A glutamate at the end of a helix marks this site on the target, a transcriptional regulator. Near it lie a hydrophobic patch of alanine, leucine and isoleucine side chains and several arginines. The binder is a nanobody. Its complexes are computer models, and every effect on binding is predicted from them rather than measured.

Target sequence: MPEAPPPAPTGDELLKVLSALGNPHRMRIVAALMESRNYVSALARLIGMGRPLLHMHLQRLEAAGLVAGTLEVAEDGKTVKYFDVTPFFYELTPRVVAQAAATITDTTETDRTAGRSAKEEAK

Starting nanobody: QLQLVESGGGLVQAGGSLRLSCTASGSTGSMGWFRQGPGKEREFVAVILRRSGVTYYVDSVKGRFTISRDNAKNTLYLQMNSLKSEDTAVYYCAAIGSREPEDFDYWGKGTRVTVSS

Backbone model:
């Protein structure tokens, strides 16, 4: 099945991805999941991280689409959530970043308060 | 089955260095070091991931300890520099088994490190 290259990311998508990966713990968690998919407690033991901190990092990665959780029934009949990396792919070039930047939305409370739009005054 | 044998422990003065070794009897997944001090629970020290070589360290040893692995010799190392009395412990080598989900299934018997003041 021939597949076209993935489309260029929107600025909001790229910001979310870069924010999620801009942390040494989260980059290393991705590396750990590349060894094998795993559930939180075993992954925590593998990398020596407390479960609450690991769960927070996994949520950040999941929200950015970089990892995904899947529910499975273990041999003992209990449901287990496995995390695995997604097949994400991003090319980072000045052109891609500039094109993404043009699509950034700025719908924050600050824009509403500014009235005449901080985006229009950014020079 | 899979055996892990640690060596290199001993008595060392504070500020000194030691290198621990752990030889595996066969191929392993990711490998790491744990330690148990007197009257304490066993704690994570460091891991090196099999495929990527990415390392993790507990905060208390960062900048002082270096984990490394020689795949050709099935040997894991821990270079321990600037040793402190709180590093006194039995150090255990551990390895990820082949079962999914991956977890530390194999453990050595440990090597004692004593850091004198």

Numbering runs sequentially along each chain, not by an antibody scheme. At the start, the nanobody's second binding loop, CDR2, hydrogen-bonds to that glutamate, E35. Its third loop, CDR3, forms salt bridges with target R37 and R45, while binder F44, V47, L49, Y56, I96 and F104 cover target L46 and I47. Each trial makes replacements in the baseline, the best nanobody so far.

## Trial 1

What happens with Y56V, at the edge of CDR2, and D103W, in CDR3? Predicted affinity is far lower. Binder Y56 lies against target R28 and I47 and hydrogen-bonds to the backbone of R28 and I29, while binder D103 pairs with target R45. Valine has less reach and tryptophan no charge, but the variant has no reliable pose to show which matters.

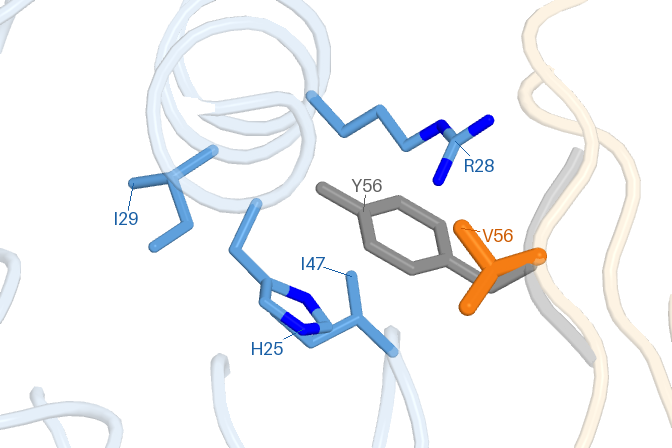
Y56V overlaid on the baseline pose near target R28, I29 and I47, with the old side chain gray, the new one orange and target residues blue. These views use one predicted model apiece and draw its polar contacts as dashes; a bond that most other predictions lack is treated as absent in the text.

## Trial 2

How does V54L in CDR2 fare alongside D103T? The pair scores far below the baseline. Binder V54 normally touches target R28 and A31, and the variant cannot be placed with confidence. Threonine cannot keep the salt bridge to target R45, a plausible cost, though the larger leucine may contribute.

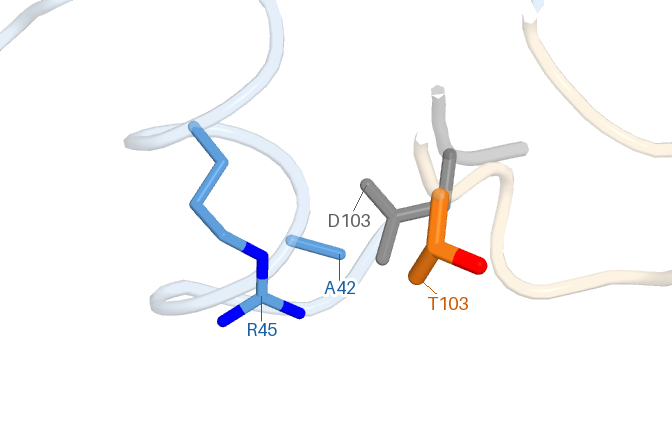
D103T beside target A42 and R45.

## Trial 3

What do two tyrosines do, V47Y in the framework and F104Y in CDR3? They are predicted to weaken binding greatly. Both original residues rest on target L46, and F104 also meets target R45. The new contacts are uncertain; a ring replacing the small valine may crowd the interface, but neither replacement is tested alone.

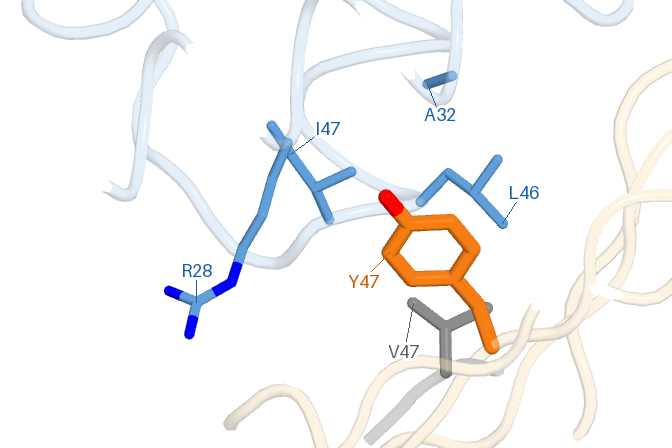
V47Y with target R28, A32, L46 and I47.

## Trial 4

Does S52N, a single replacement in CDR2, make a difference? Predicted affinity is much lower. Binder S52 makes a backbone hydrogen bond with target E35. Asparagine could in principle do likewise, and with no dependable pose, the contacts leave the drop unexplained.

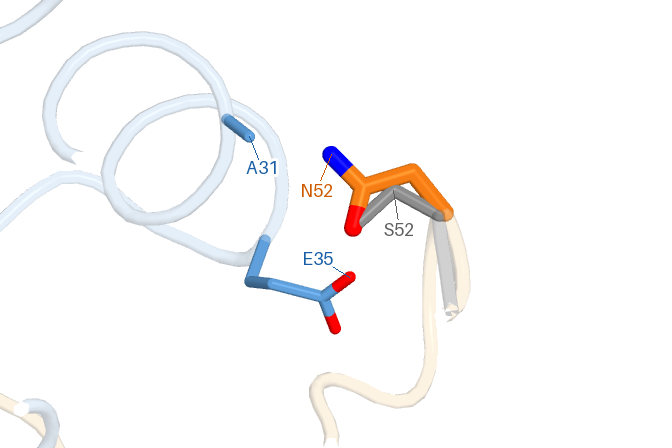
S52N overlaid on the baseline pose near target A31 and E35.

## Trial 5

What follows from reversing a CDR3 charge with E102R? Predicted affinity is higher, and this design becomes the baseline. Arginine keeps the glutamate's contact with target S36 and its backbone hydrogen bond to target N38. Elsewhere, binder S30 gains a hydrogen bond to target E35, so the benefit may be indirect.

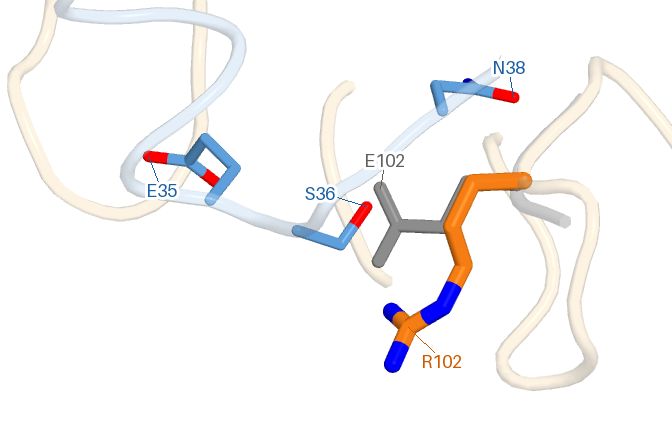
E102R with target E35, S36 and N38.

## Trial 6

Where does L49W in CDR2, together with Y56F, leave the design? It scores below the baseline. Tryptophan trades leucine's contact with target A31 for one with I47, and binder V47 loses target L46. Phenylalanine still meets target R28 and I47 but lacks the hydroxyl for tyrosine's hydrogen bonds. Bulk at binder position 49 may disturb the fit, although the two effects cannot be separated.

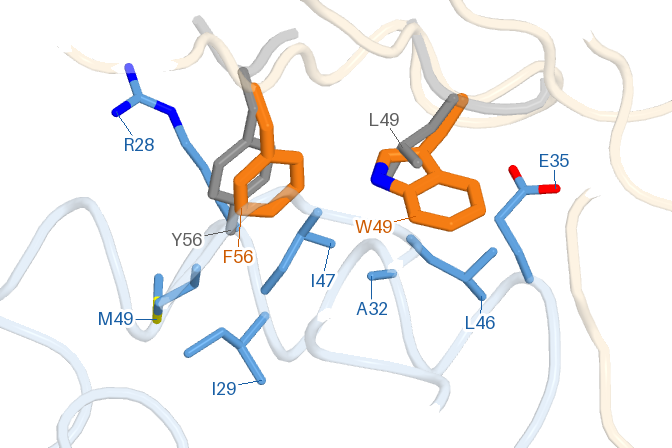
L49W and Y56F among target R28, A32, E35, L46 and I47.

## Trial 7

What about the CDR3 neighbors P101Q and R102H? Together they are predicted to weaken binding. Proline sits against target Y39 and Y82, whereas glutamine finds no lasting partner. Histidine hydrogen-bonds to target N38 and reaches Y39 and A42, but binder E100 loses its salt bridge to target R37, and binder I96 leaves target L46. The rigid proline may help shape this loop.

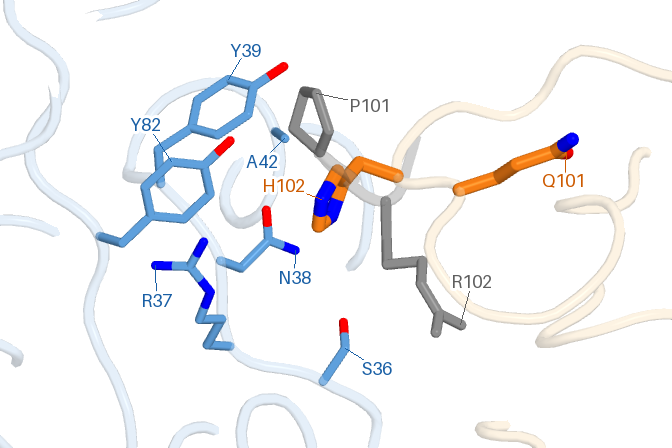
P101Q and R102H near target R37, N38, Y39, A42 and Y82.

## Trial 8

How does CDR3 respond to E100Y? Predicted affinity is lower. Tyrosine spreads over target R37, N38 and Y39 but gives up the salt bridge to R37. Binder P101 also loses target Y82, and binder K62 approaches the similarly positive target R28. The broader contact apparently does not repay these changes.

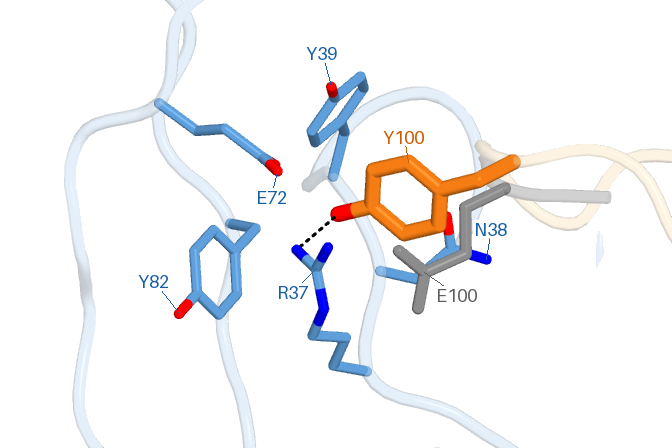
E100Y with target R37, N38, Y39 and Y82.

## Trial 9

What comes of combining V47W with P101S? The variant scores far below the baseline. No trustworthy pose shows what replaces valine's contact with target L46 or proline's with target Y39 and Y82. Framework crowding and a looser CDR3 are both possible causes.

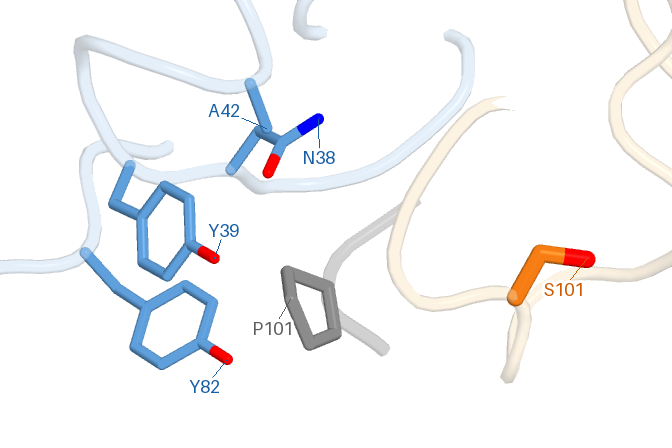
P101S overlaid on the baseline pose near target N38, Y39, A42 and Y82.

## Trial 10

Do S52I and F104W shift the balance? Predicted affinity is about the same, so the baseline stays. Isoleucine only grazes target E35, losing serine's backbone hydrogen bond. Tryptophan keeps the contacts with target R45 and L46 and adds a hydrogen bond to the R45 backbone. Binder V47 and L49 slip off target L46, and binder P101 off target Y82, so gains and losses may cancel.

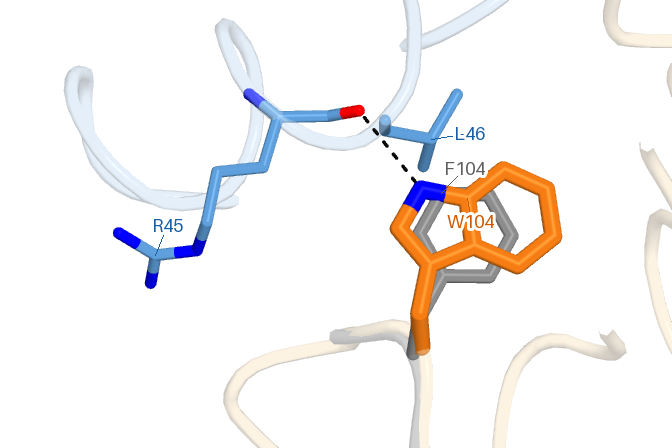
F104W against target R45 and L46.

## Trial 11

What is the effect of L49Y and R51K, both in CDR2? They are predicted to weaken binding sharply. Each keeps its predecessor's contacts, with tyrosine adding a hydrogen bond to the backbone of target L46 and lysine one to that of E35. Binder S52 gains a bond to E35 too. However, binder S30, V47 and V54 lose target E35, L46 and R28, respectively, perhaps because the larger ring displaces its surroundings.

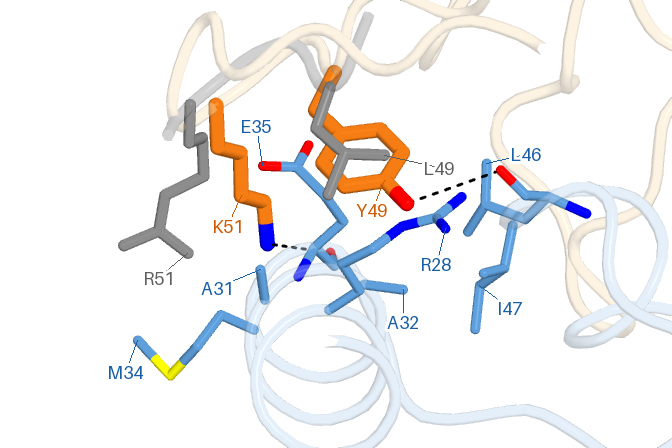
L49Y and R51K among target A31, A32, M34, E35 and L46.

## Trial 12

How does P101H do on its own? It scores below the baseline. Histidine touches target S36 instead of Y39 and Y82, while binder E100 loses its salt bridge to target R37 and binder R102 loses target S36. One replacement unsettles both neighbors, which suggests that proline organizes the loop.

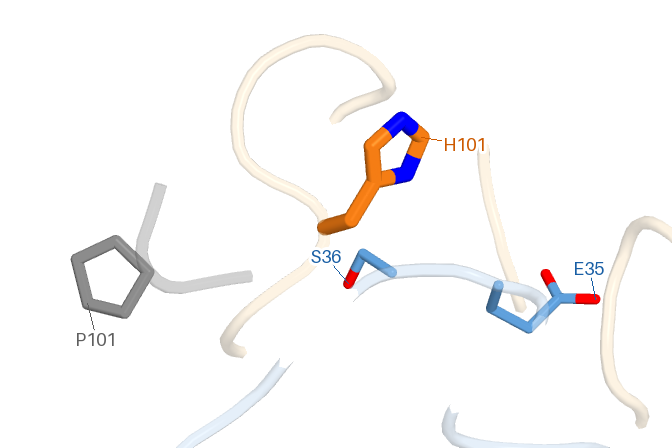
P101H near target E35 and S36, with the old binder overlaid on the new pose.

## Trial 13

What if CDR3 takes R102S and F104D? Predicted affinity is far lower. The baseline's arginine meets target S36 and N38, and its phenylalanine covers target R45 and L46. The variant's placement is unresolved, but exchanging an aromatic ring for a charge beside a leucine is probably costly.

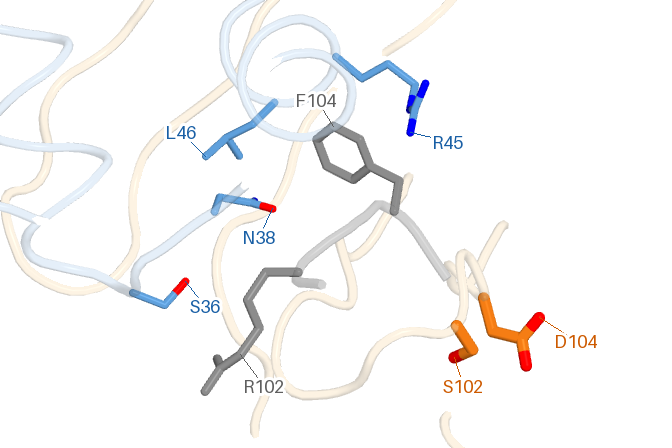
R102S and F104D overlaid on the baseline pose near target S36, N38, R45 and L46.

## Trial 14

Which way do R50S in CDR2 and P101E move the design? They are predicted to weaken binding. Serine retains the backbone hydrogen bond to target E35 and adds another bond to it. Glutamate keeps none of proline's contacts, binder I96 and E100 lose target L46 and R37, respectively, and binder R102 nears that positive R37. Losing proline again seems the likelier cause.

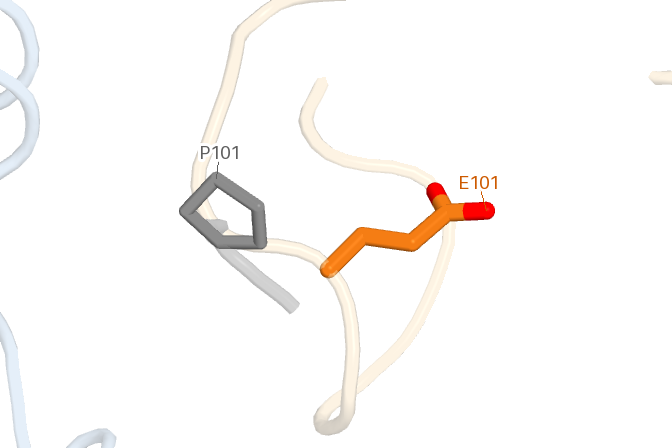
P101E, with the old binder overlaid on the new pose and no target residue close enough to draw.

## Trial 15

What happens when R51K is paired with Y56L? The pair scores above the baseline, and both replacements carry forward. Lysine keeps arginine's hold on target E35 and adds a hydrogen bond to its backbone. Leucine preserves the packing against target R28 and I47 without tyrosine's hydrogen bonds, so those appear dispensable. Either replacement could account for the gain, which comes even as binder V54 leaves target R28 and binder K62 approaches it.

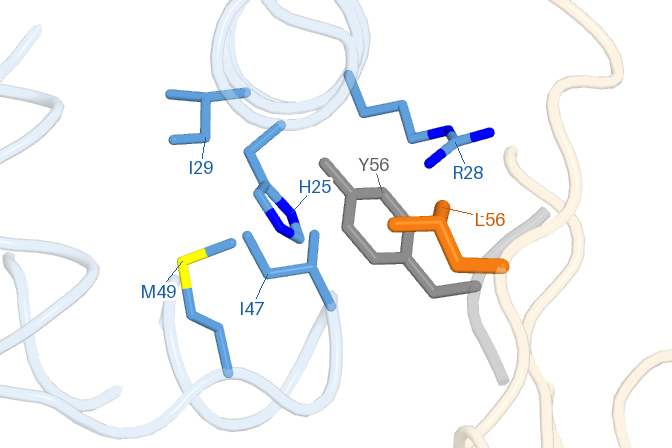
Y56L with target H25, R28, I29, I47 and M49.

## Trial 16

How does a longer side chain in CDR1, S30Q, fare? Predicted affinity is much lower. Serine hydrogen-bonds to target E35, whereas glutamine merely leans on it. Binder K51 loses its bond to the E35 backbone, and binder L49 and I96 lose target L46. The geometry here seems to suit a short polar group.

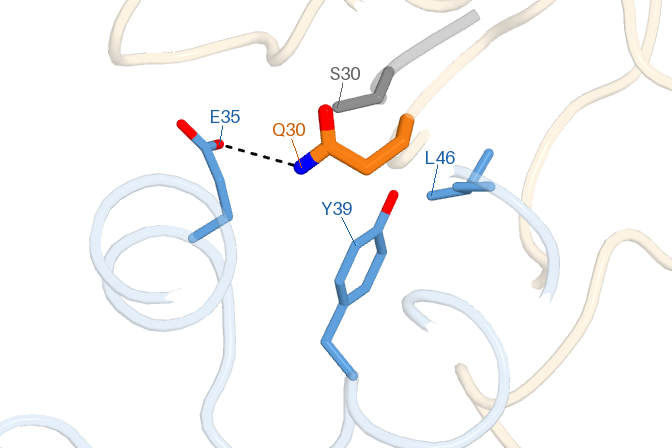
S30Q with target E35, Y39 and L46.

## Trial 17

What do I96A and F104Y do together in CDR3? They are predicted to strengthen binding, and both join the baseline. Alanine gives up isoleucine's contact with target L46. Tyrosine still covers target R45 and L46 and adds a hydrogen bond to the L46 backbone. Binder P101 gains target S36, and binder R102 gains packing against target N38 and Y82, while binder L49, K51 and E100 shed some contact. The smaller alanine may make room for tyrosine, though neither earns the credit alone.

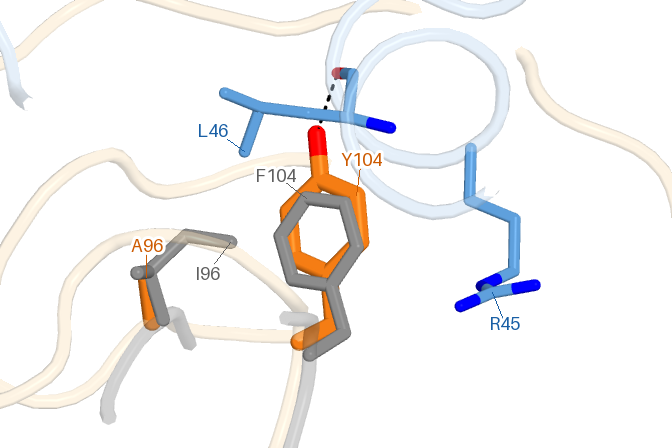
I96A and F104Y beside target R45 and L46.

## Trial 18

How do L49F and D103I compare with the baseline? They score far below it. Binder L49 nestles against target A31, A32 and E35, while binder D103 touches target A42 and forms the salt bridge to R45. No convincing pose emerges, but extra bulk and a lost charge pair could each be responsible.

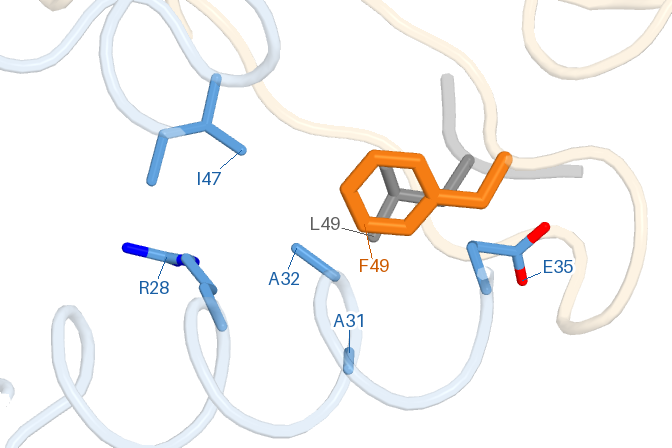
L49F among target R28, A31, A32, E35 and I47.

## Trial 19

What results from L49I with L56D? Predicted affinity is far lower. The new contacts cannot be assigned reliably. Isoleucine branches closer to the backbone than the leucine facing target A31, A32 and E35, and aspartate puts a charge where leucine meets target R28 and I47. Either could spoil the packing.

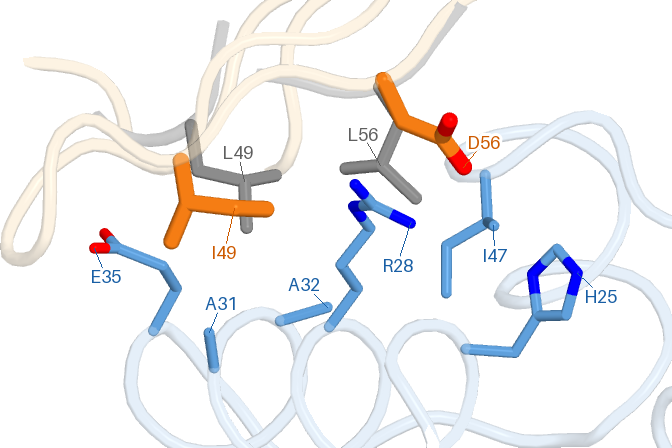
L49I and L56D overlaid on the baseline pose near target R28, A31, A32, E35 and I47.

## What the predictions favor

The best design comes from trial 17 and carries R51K, Y56L, I96A, E102R and F104Y. Its predicted affinity is far higher than the starting nanobody's, and its interface is modelled with confidence.

Final nanobody: QLQLVESGGGLVQAGGSLRLSCTASGSTGSMGWFRQGPGKEREFVAVILRKSGVTLYVDSVKGRFTISRDNAKNTLYLQMNSLKSEDTAVYYCAAAGSREPRDYDYWGKGTRVTVSS

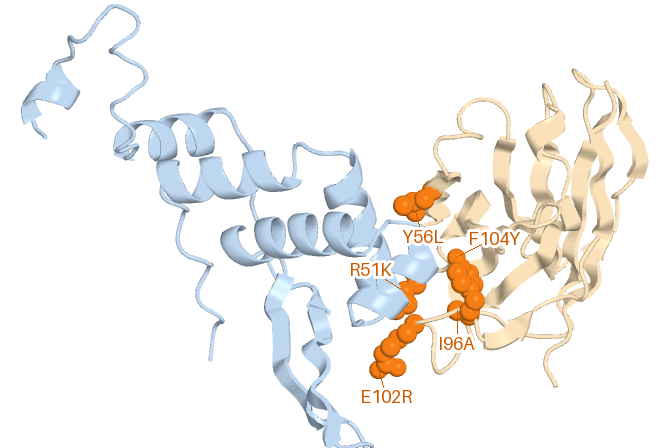
The final complex, with the target pale blue, the binder pale orange and side chains that differ from the start as orange spheres.

Around target E35, the predictions favor hydrogen bonds from a short serine at binder position 30 and from the backbone at positions 50 and 51. Serine remains the safest choice at binder position 52.

Over the target's helices, they favor moderately sized hydrophobic side chains: binder L49 on target A31 and A32, binder V54 on A31, and binder L56 on target R28 and I47, with binder F44 covering I47 and G48. Binder position 104 suits an aromatic ring over target R45 and L46, with tyrosine doing best alongside alanine at 96. Elsewhere in CDR3, the preferences are proline at 101, arginine at 102 beside target N38, and aspartate at 103 to pair with target R45.

The predictions argue against aromatic rings at binder positions 47 and 49, acidic residues at 56 and 104, and replacing P101 or D103, although most of that evidence comes from paired replacements. S30Q, S52N and E100Y each lower predicted affinity alone. Judge any added contact by what happens to the rest of the interface as well.